Changing a minibinder against a Hydrogenophaga HAD domain protein

The binder covers a surface of loops and helices on a HAD domain-containing protein from Hydrogenophaga sp., where acidic and basic side chains lie among nonpolar ones. All structures and binding outcomes here are computed, not measured.

Target sequence: MSIDTTPAPELGPGQGLAPVVFLDFDGVTHPEVCTRDKLFTCLPLIEDVLRQHPRAEIVISSSWREHHPLSELRGFFAEDIAPRVVGCTPLAPEERARPGPAGVRHIECLTWLIVHRQDHPWIAIDDVPWLFNPGCPNLLLTHHRTGFTPANAAHLHSVLKRLSQ

Starting 89-residue binder: MKKLYISIKDAEEFAEILEKLRNGEYKDYELVVKKERNGKKLVAPIKRLRYGKYRVRDEDGGFVLYVYLEGRDLEELAEEILEAFEEEQ

Co-folded model of the target and the binder:
């Protein structure tokens, strides 16, 4: 569980709860296998969508969180987006990951959500579908060879528009 | 933990190592894969992370990949990893 989590802001009149975006890196912000100069090259597309949805918050679900503190992870984002990275999902104990009906990352995302942003709508962006429950409606699936694409951006925009209503 | 150094000649041999890793072999070792090409040496420690993900890096830590072996075509993955490290040099 991340101790660096930003508290939720208070709601204004008529506002719903802000969406949470659980963001993976490898296979999302860049192709899973790539040269160093390609790391995070898909992130600007994600950030452009997030600029259109200013209430949405970002939580890191990537394996990178096992070896990088949140302050370093925020450093990959544009200056205007970095403050919206509000935490990292916890590391589920490996023995508890099996044999549940939910994939391990799905459990990690829900655990973070229940503790820090209970009842907030959410979407996860990830390239590995079996880390989530089969057919999970909250998963925006990328392809590991390309990372996040313009088609994924259109999808994310549509989802965040719906979740922000 | 005990280090295990394995020399490979090409992507086919690397894929065999990745398959063994996926099947749970080498779990008691820090695996270090070596490859020589045209007098250059690749030395790539591989660290097992949670849930079947692996960190593959050069020995100096300058270039790092995080790869998931489950559900991947390991011959293709091995070729991609070696090409990325060779291109990075």
């Amino acid at each position: 569980m991340s101790i660096d989590t930003t508290p939720a802001p208070e709601l204004g009149p008529g506002q719903g709860l802000a969406p949470v975006v659980f963001l993976d890196f490898d296979g999302v912000t860049h192709p899973e296998v790539c040269t160093r100069d390609k790391l995070f090259t898909c992130l600007p597309l994600i950030e452009d969508v997030l600029r259109q949805h200013p209430r949405a918050e970002i939580v890191i679900s990537s394996s990178w969180r096992e070896h990088h503190p949140l302050s370093e992870l925020r450093g990959f984002f544009a200056e205007d987006i970095a403050p919206r990275v509000v935490g990292c999902t916890p590391l589920a104990p490996e023995e508890r990951a099996r044999p549940g009906p939910a994939g391990v990352r799905h459990i990690e995302c829900l655990t973070w959500l229940i503790v820090h942003r209970q009842d907030h709508p959410w979407i996860a962006i990830d390239d590995v579908p079996w880390l989530f429950n089969p057919g999970c409606p909250n998963l925006l699936l990328t392809h590991h060879r390309t990372g996040f694409t313009p088609a994924n951006a259109a999808h994310l925009h549509s989802v965040l528009k719906r979740l922000s209503q | 933990m005990k280090k295990l150094y394995i020399s490979i000649k090409d992507a086919e041999e690397f894929a065999e190592i990745l398959e063994k890793l996926r099947n749970g072999e080498y779990k008691d070792y820090e695996l270090v894969v070596k490859k020589e090409r045209n007098g250059k040496k690749l030395v790539a420690p591989i660290k097992r992370l949670r849930y079947g993900k692996y960190r593959v890096r050069d020995e100096d830590g300058g270039f790092v990949l995080y790869v998931y072996l489950e559900g991947r075509d390991l011959e293709e993955l091995a070729e991609e990893i070696l090409e990325a490290f060779e291109e990075e040099q």

At the start, the binder's strand 5 lies against target D26, E32, V33 and W64, and its helix 2 runs past target V33, T35, R36 and R145. Binder loops reach toward target A92, V104 and W130. Each round changes the binder, starting from the best design so far, and is compared with that design.

Round 1. R50M/E80D is expected to weaken the complex greatly. Binder R50, on strand 3, rests against target E66 and L91 and hydrogen-bonds to the backbone of A92. Binder E80, on helix 2, touches target V33 and forms a salt bridge with R145. Methionine removes a charge and aspartate shortens a reach, but the variant has no reliable placement, and this round cannot separate the two.

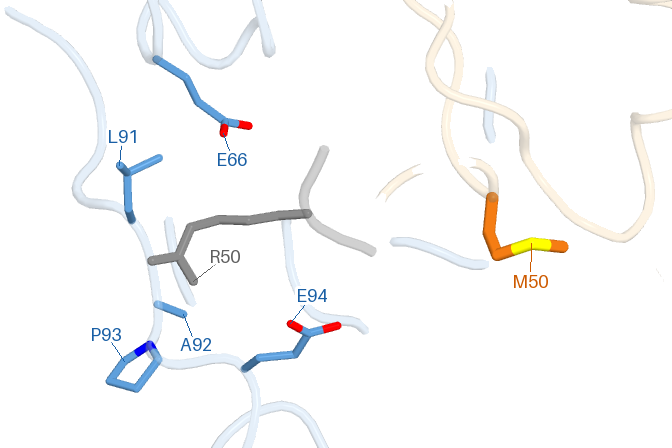
R50M overlaid on the earlier pose near target E66, L91 and A92, with the old side chain gray, the new one orange and target residues blue. Each close-up shows one of several predicted models, with close polar atoms joined by dashes; only those that persist from model to model count as bonds in the text.

Round 2. With K53S/E80L, predicted affinity falls far below that of the best design so far. Binder K53, on strand 4, pairs with target D26 and leans on S63. The changes remove its charge and the one facing target R145, which probably explains why no dependable pose emerges.

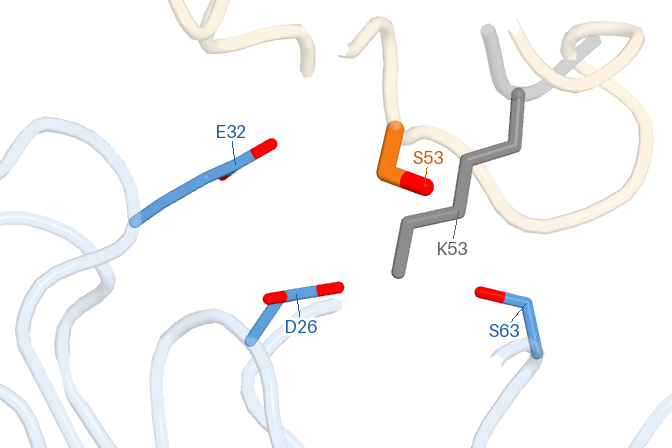
K53S with target D26, E32 and S63.

Round 3. For the G62Y/R72T variant, modelled binding strength shrinks sharply. In the binder's loops, G62 makes a backbone hydrogen bond to target R36, while R72 bridges target E32 and D127 and lies against H144. The variant's position is uncertain. Tyrosine may crowd its loop, or short, neutral threonine may leave the acids without a partner.

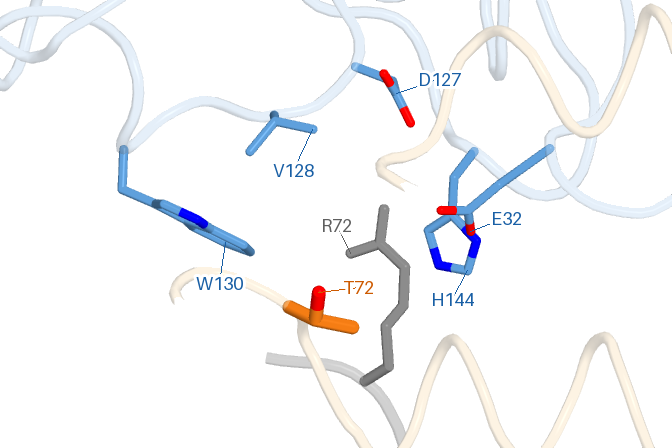
R72T overlaid on the earlier pose, with target E32, D127 and H144.

Round 4. The computed binding verdict on R37K/G62S is an improvement, and both changes carry forward. Binder position 37, on strand 2, has no lasting target contact with either residue. S62 keeps the backbone bond to target R36 and adds one through its hydroxyl, a plausible but unisolated source of the gain. Elsewhere, binder Y66 gains a hydrogen bond to target H68, while binder E70 leaves target W130 and R72 loses target D127.

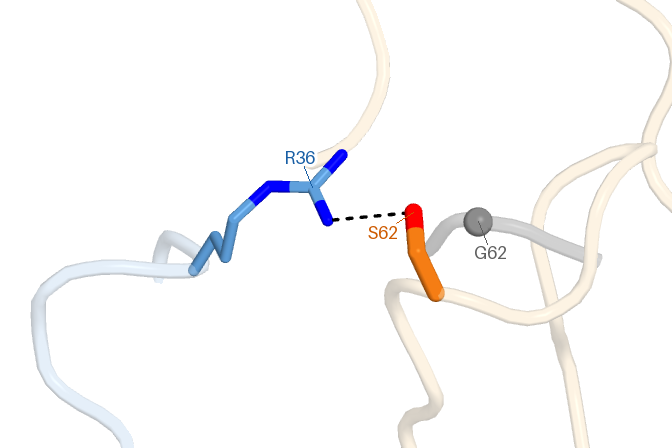
G62S with target R36.

Round 5. Y66Q/V67I is expected to strengthen the complex, and both strand 5 changes are kept. Binder Y66 sits against target D26 and W64 and bonds to H68, whereas glutamine only grazes D26, E32 and S63. I67 lies against target E32 as valine did. Binder K53 gains a hydrogen bond to target S63 and moves clear of the like charge of R105. Binder E70 and R72 recover their lost partners, although R50 lifts off target E66 and L91. Removing the ring may let the binder settle better, but neither change is tested alone.

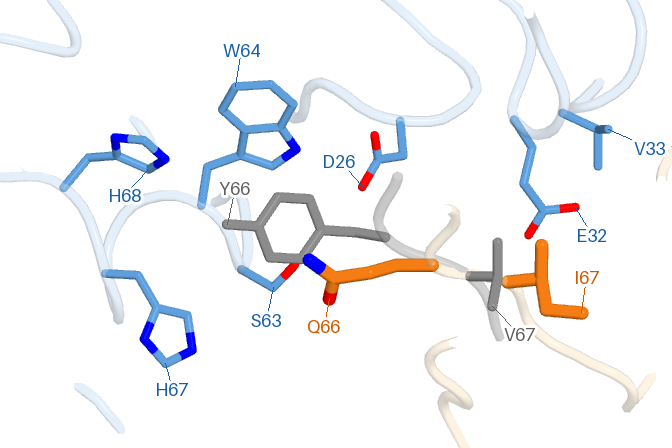
Y66Q/V67I with target D26, E32, S63, W64 and H68.

Round 6. With E80D alone, predicted affinity improves, giving a new best design so far. Aspartate keeps the contact with target V33 and the salt bridge to R145, and binder E76 now nestles against R145 too. The shorter acid may leave its neighbour room to approach. This casts suspicion on R50M in round 1, although the background has since changed.

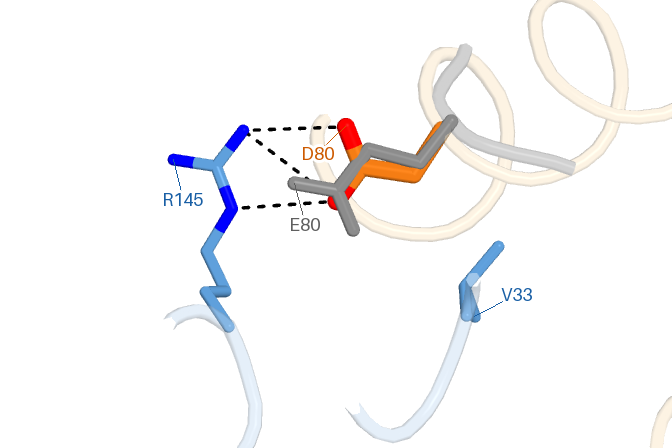
E80D with target V33 and R145.

Round 7. For F63M/E88R, modelled binding strength drops steeply. Binder F63, in a loop, covers target C34, T35 and R36. Binder E88, ending helix 2, touches target T35 and holds R36 by a salt bridge and a bond to its backbone, despite the nearby acid D37. Neither replacement keeps a stable contact, the pose shifts, and binder S62 lets go of R36. A flat ring and a negative charge seem to suit this stretch better than a flexible chain and a positive one.

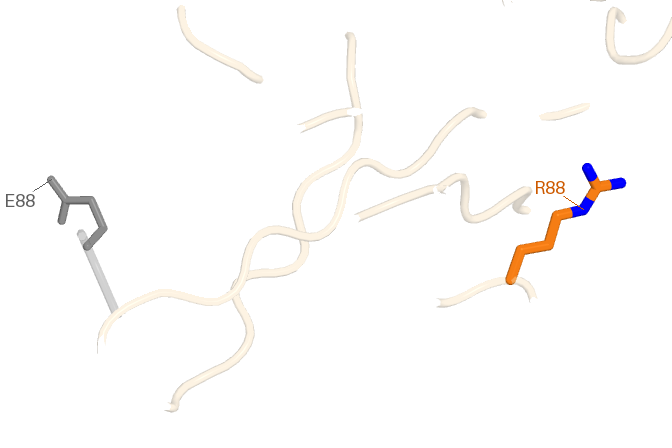
E88R with the old binder overlaid on the new pose and no target residue near enough to draw.

Round 8. The computed verdict on D80Q is much worse binding. Glutamine still touches target V33 but cannot form the salt bridge to R145. Since glutamine is about the size of the original glutamate, charge appears to be what matters here.

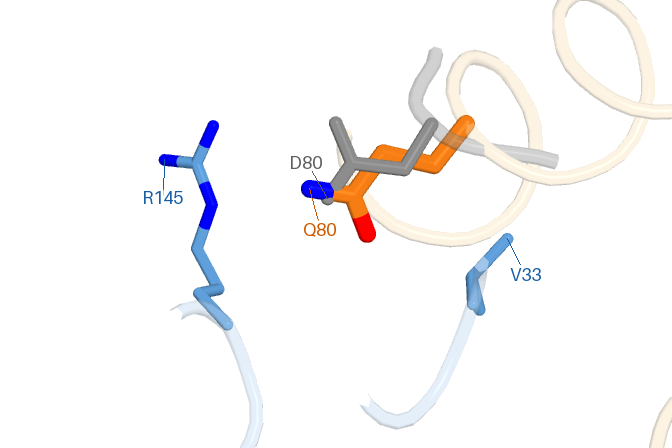
D80Q with target V33 and R145.

Round 9. L65V/A84R is expected to loosen the complex considerably. On strand 5, V65 touches target V33 as leucine did. On helix 2, A84 only brushes target V33 and T35, while arginine presses against C34 and T35. Meanwhile binder F63 loses target C34, and E88 no longer lies against R36. The long arginine may displace these neighbours, though valine could share the blame.

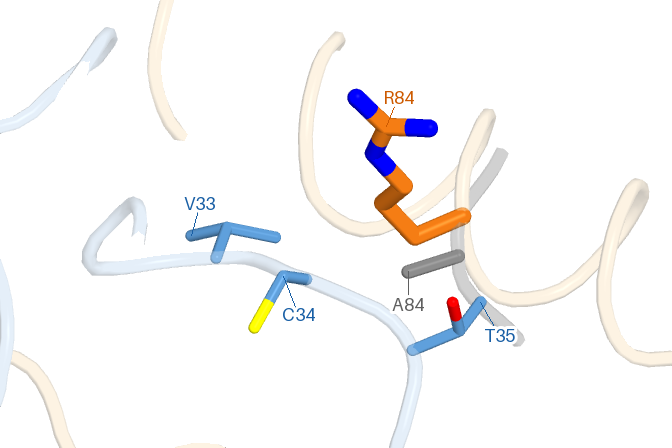
A84R with target V33, C34 and T35.

Round 10. With R72K/E76R, predicted affinity is greatly diminished. No trustworthy pose results. Lysine keeps the charge of binder R72 but lacks the broad guanidinium group that spans target E32 and D127. On helix 2, E76R replaces a salt-bridge partner of target R145 with a like charge. Either could be responsible.

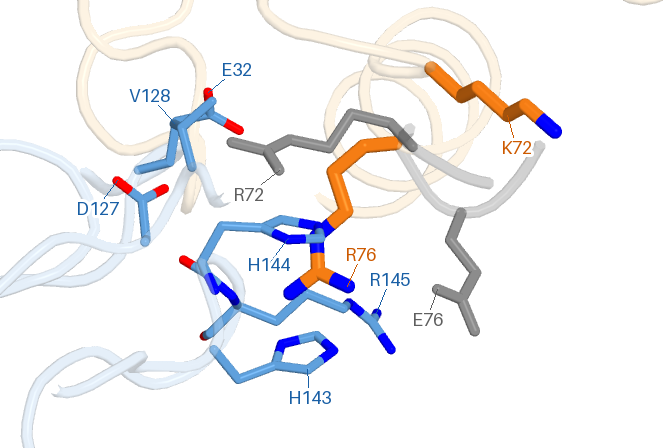
R72K/E76R overlaid on the earlier pose, with target E32, D127, H144 and R145.

Round 11. For L77N, modelled binding strength shrinks drastically. Binder L77 makes only glancing contact with target E32 and V33, so its contacts do little to explain why the variant cannot be placed reliably. Leucine may support helix 2 within the binder, a job for which polar asparagine is poorly suited.

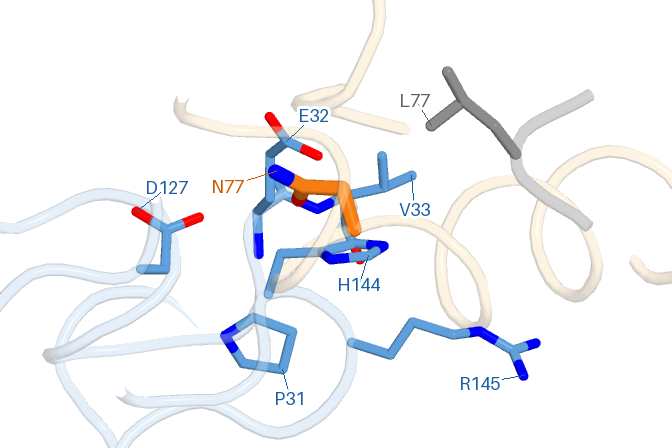
L77N overlaid on the earlier pose, with target E32 and V33.

Round 12. The computed verdict on E76D/E88D is weaker binding. Both binder acids keep their salt bridges, D76 to target R145 and D88 to target R36. However, D88 loses its close fit against T35 and R36 and its bond to the R36 backbone, and binder E87 leaves T35. The helix end probably needs glutamate's reach, though D76 may also contribute.

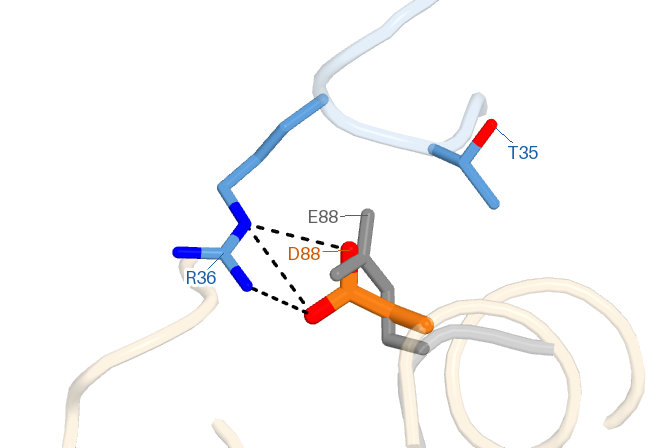
E88D with target T35 and R36.

Round 13. E70F/E76Y is expected to weaken the complex. In its loop, binder F70 rests on target W130 as glutamate did. Binder Y76 still lies against target R145 but forms no salt bridge. That lost pairing is the likeliest cost, and an aromatic partner for W130 does not appear to offset it.

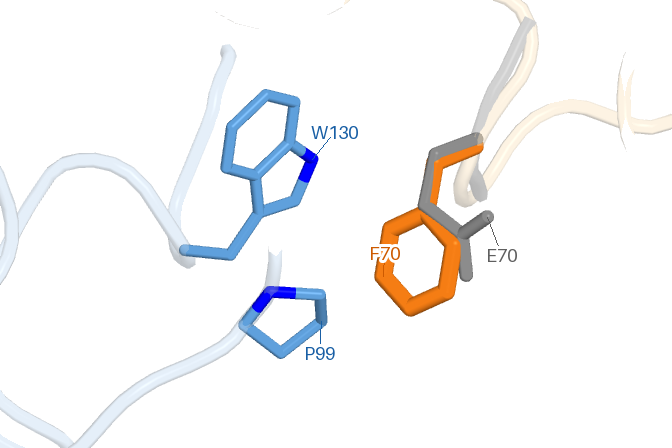
E70F with target P99 and W130.

Round 14. With S62Q, predicted affinity is diminished. The backbone bond to target R36 survives, and binder R55 gains a hydrogen bond to target H67. But binder E88 loses its salt bridge to R36 and its fit against T35 and R36. A larger side chain at 62 seems to disturb this neighbourhood, which would also fit tyrosine in round 3.

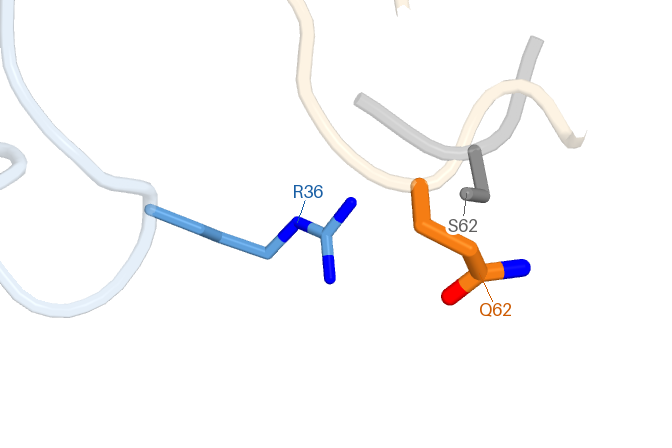
S62Q with target R36.

Round 15. For L77A/I81V, modelled binding strength declines. Both changes trim helix 2. Binder A77 no longer reaches the target, V81 still touches target V33, and binder F63 loses target C34. Smaller side chains may support the interface less fully, though their shares are unknown.

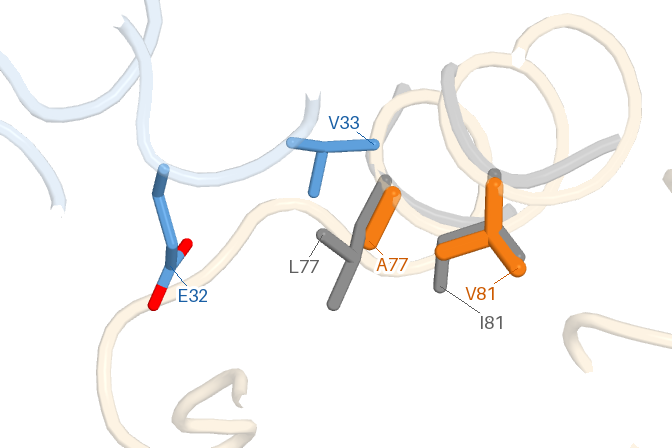
L77A/I81V with target E32 and V33.

Round 16. The computed verdict on Y51L is far poorer binding. Binder Y51 extends from a loop to lie against target E94, A97 and V104 and hydrogen-bond to the backbone of A92. Leucine is shorter and has neither ring nor hydroxyl, and the variant finds no convincing pose. Nonpolar character alone appears insufficient here.

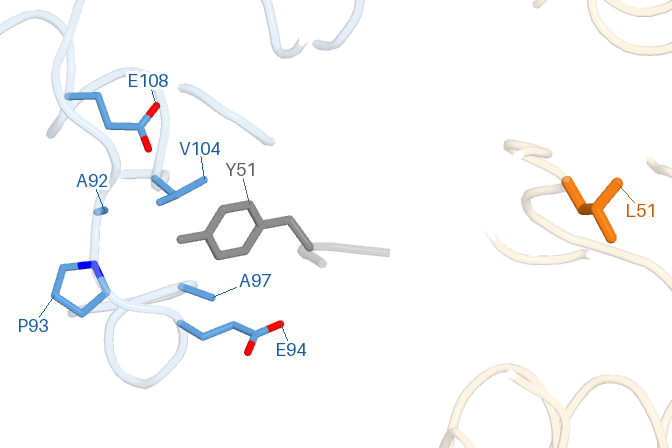
Y51L overlaid on the earlier pose, with target A92, E94, A97 and V104.

Round 17. Q66Y/L77E is expected to weaken the complex severely. Both binder positions touch the target only lightly beforehand, and the variant's placement is unreliable. Tyrosine at 66 was compatible with the starting pose, so suspicion falls mainly on glutamate, which puts a negative charge near target E32 and, like asparagine earlier, replaces a nonpolar leucine.

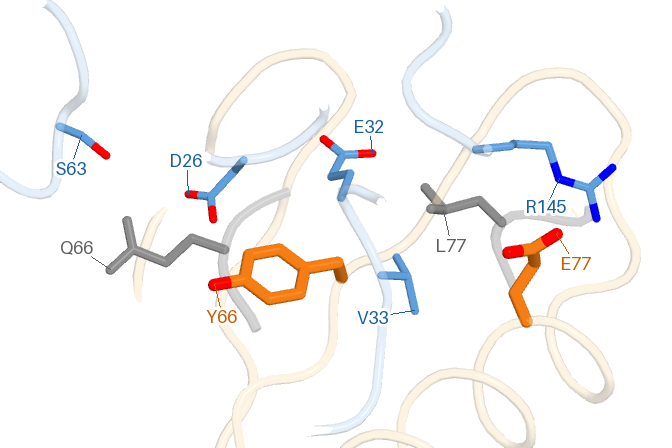
Q66Y/L77E overlaid on the earlier pose, with target D26, E32, V33 and S63.

Round 18. With Y68R/E88L, predicted affinity falls a long way. In the loop after strand 5, arginine keeps Y68's backbone bond to target E32 and its contact with V128, but loses W130 and approaches the like charge of R105. Binder L88 gives up its hold on target T35 and R36, and binder R50 loses its bond to target A92. Both changes plausibly hurt.

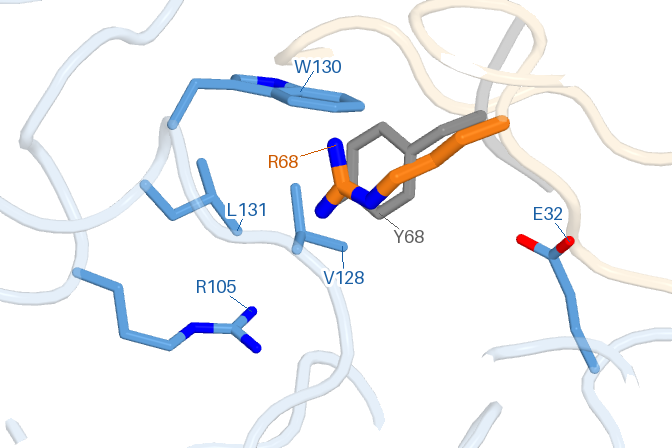
Y68R with target E32, R105, V128 and W130.

The best design overall comes from round 6 and carries R37K/G62S/Y66Q/V67I/E80D. It is predicted to bind far better than the start, with a confidently modelled interface.

Final binder: MKKLYISIKDAEEFAEILEKLRNGEYKDYELVVKKEKNGKKLVAPIKRLRYGKYRVRDEDGSFVLQIYLEGRDLEELAEDILEAFEEEQ

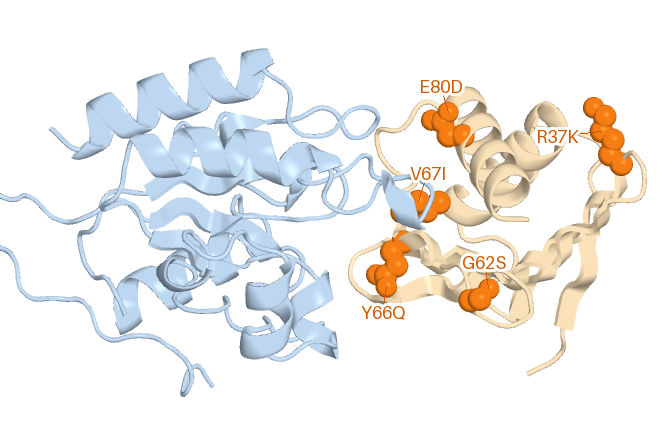
The final complex, with the target pale blue, the binder pale orange and side chains that differ from the start as orange spheres.

The predictions favor a binder that answers this target's charges: acids at binder 76 and 80 for target R145, with aspartate preferred at 80, glutamate at 88 for target R36, lysine at 53 for target D26, and arginine at 72 for target E32 and D127. They favor rings at binder 51, 63 and 68, facing target A97 and V104, C34 through R36, and V128 and W130 respectively. They also favor arginine at 50, small residues at 62 and 84, glutamine with isoleucine at 66 and 67, and nonpolar bulk at 65, 77 and 81 around target V33. The evidence is most direct at 51, 62, 77 and 80, where changes are tested alone. The predictions argue against neutralizing or reversing the paired charges, giving up the rings, crowding the region around target R36, or making binder position 77 polar.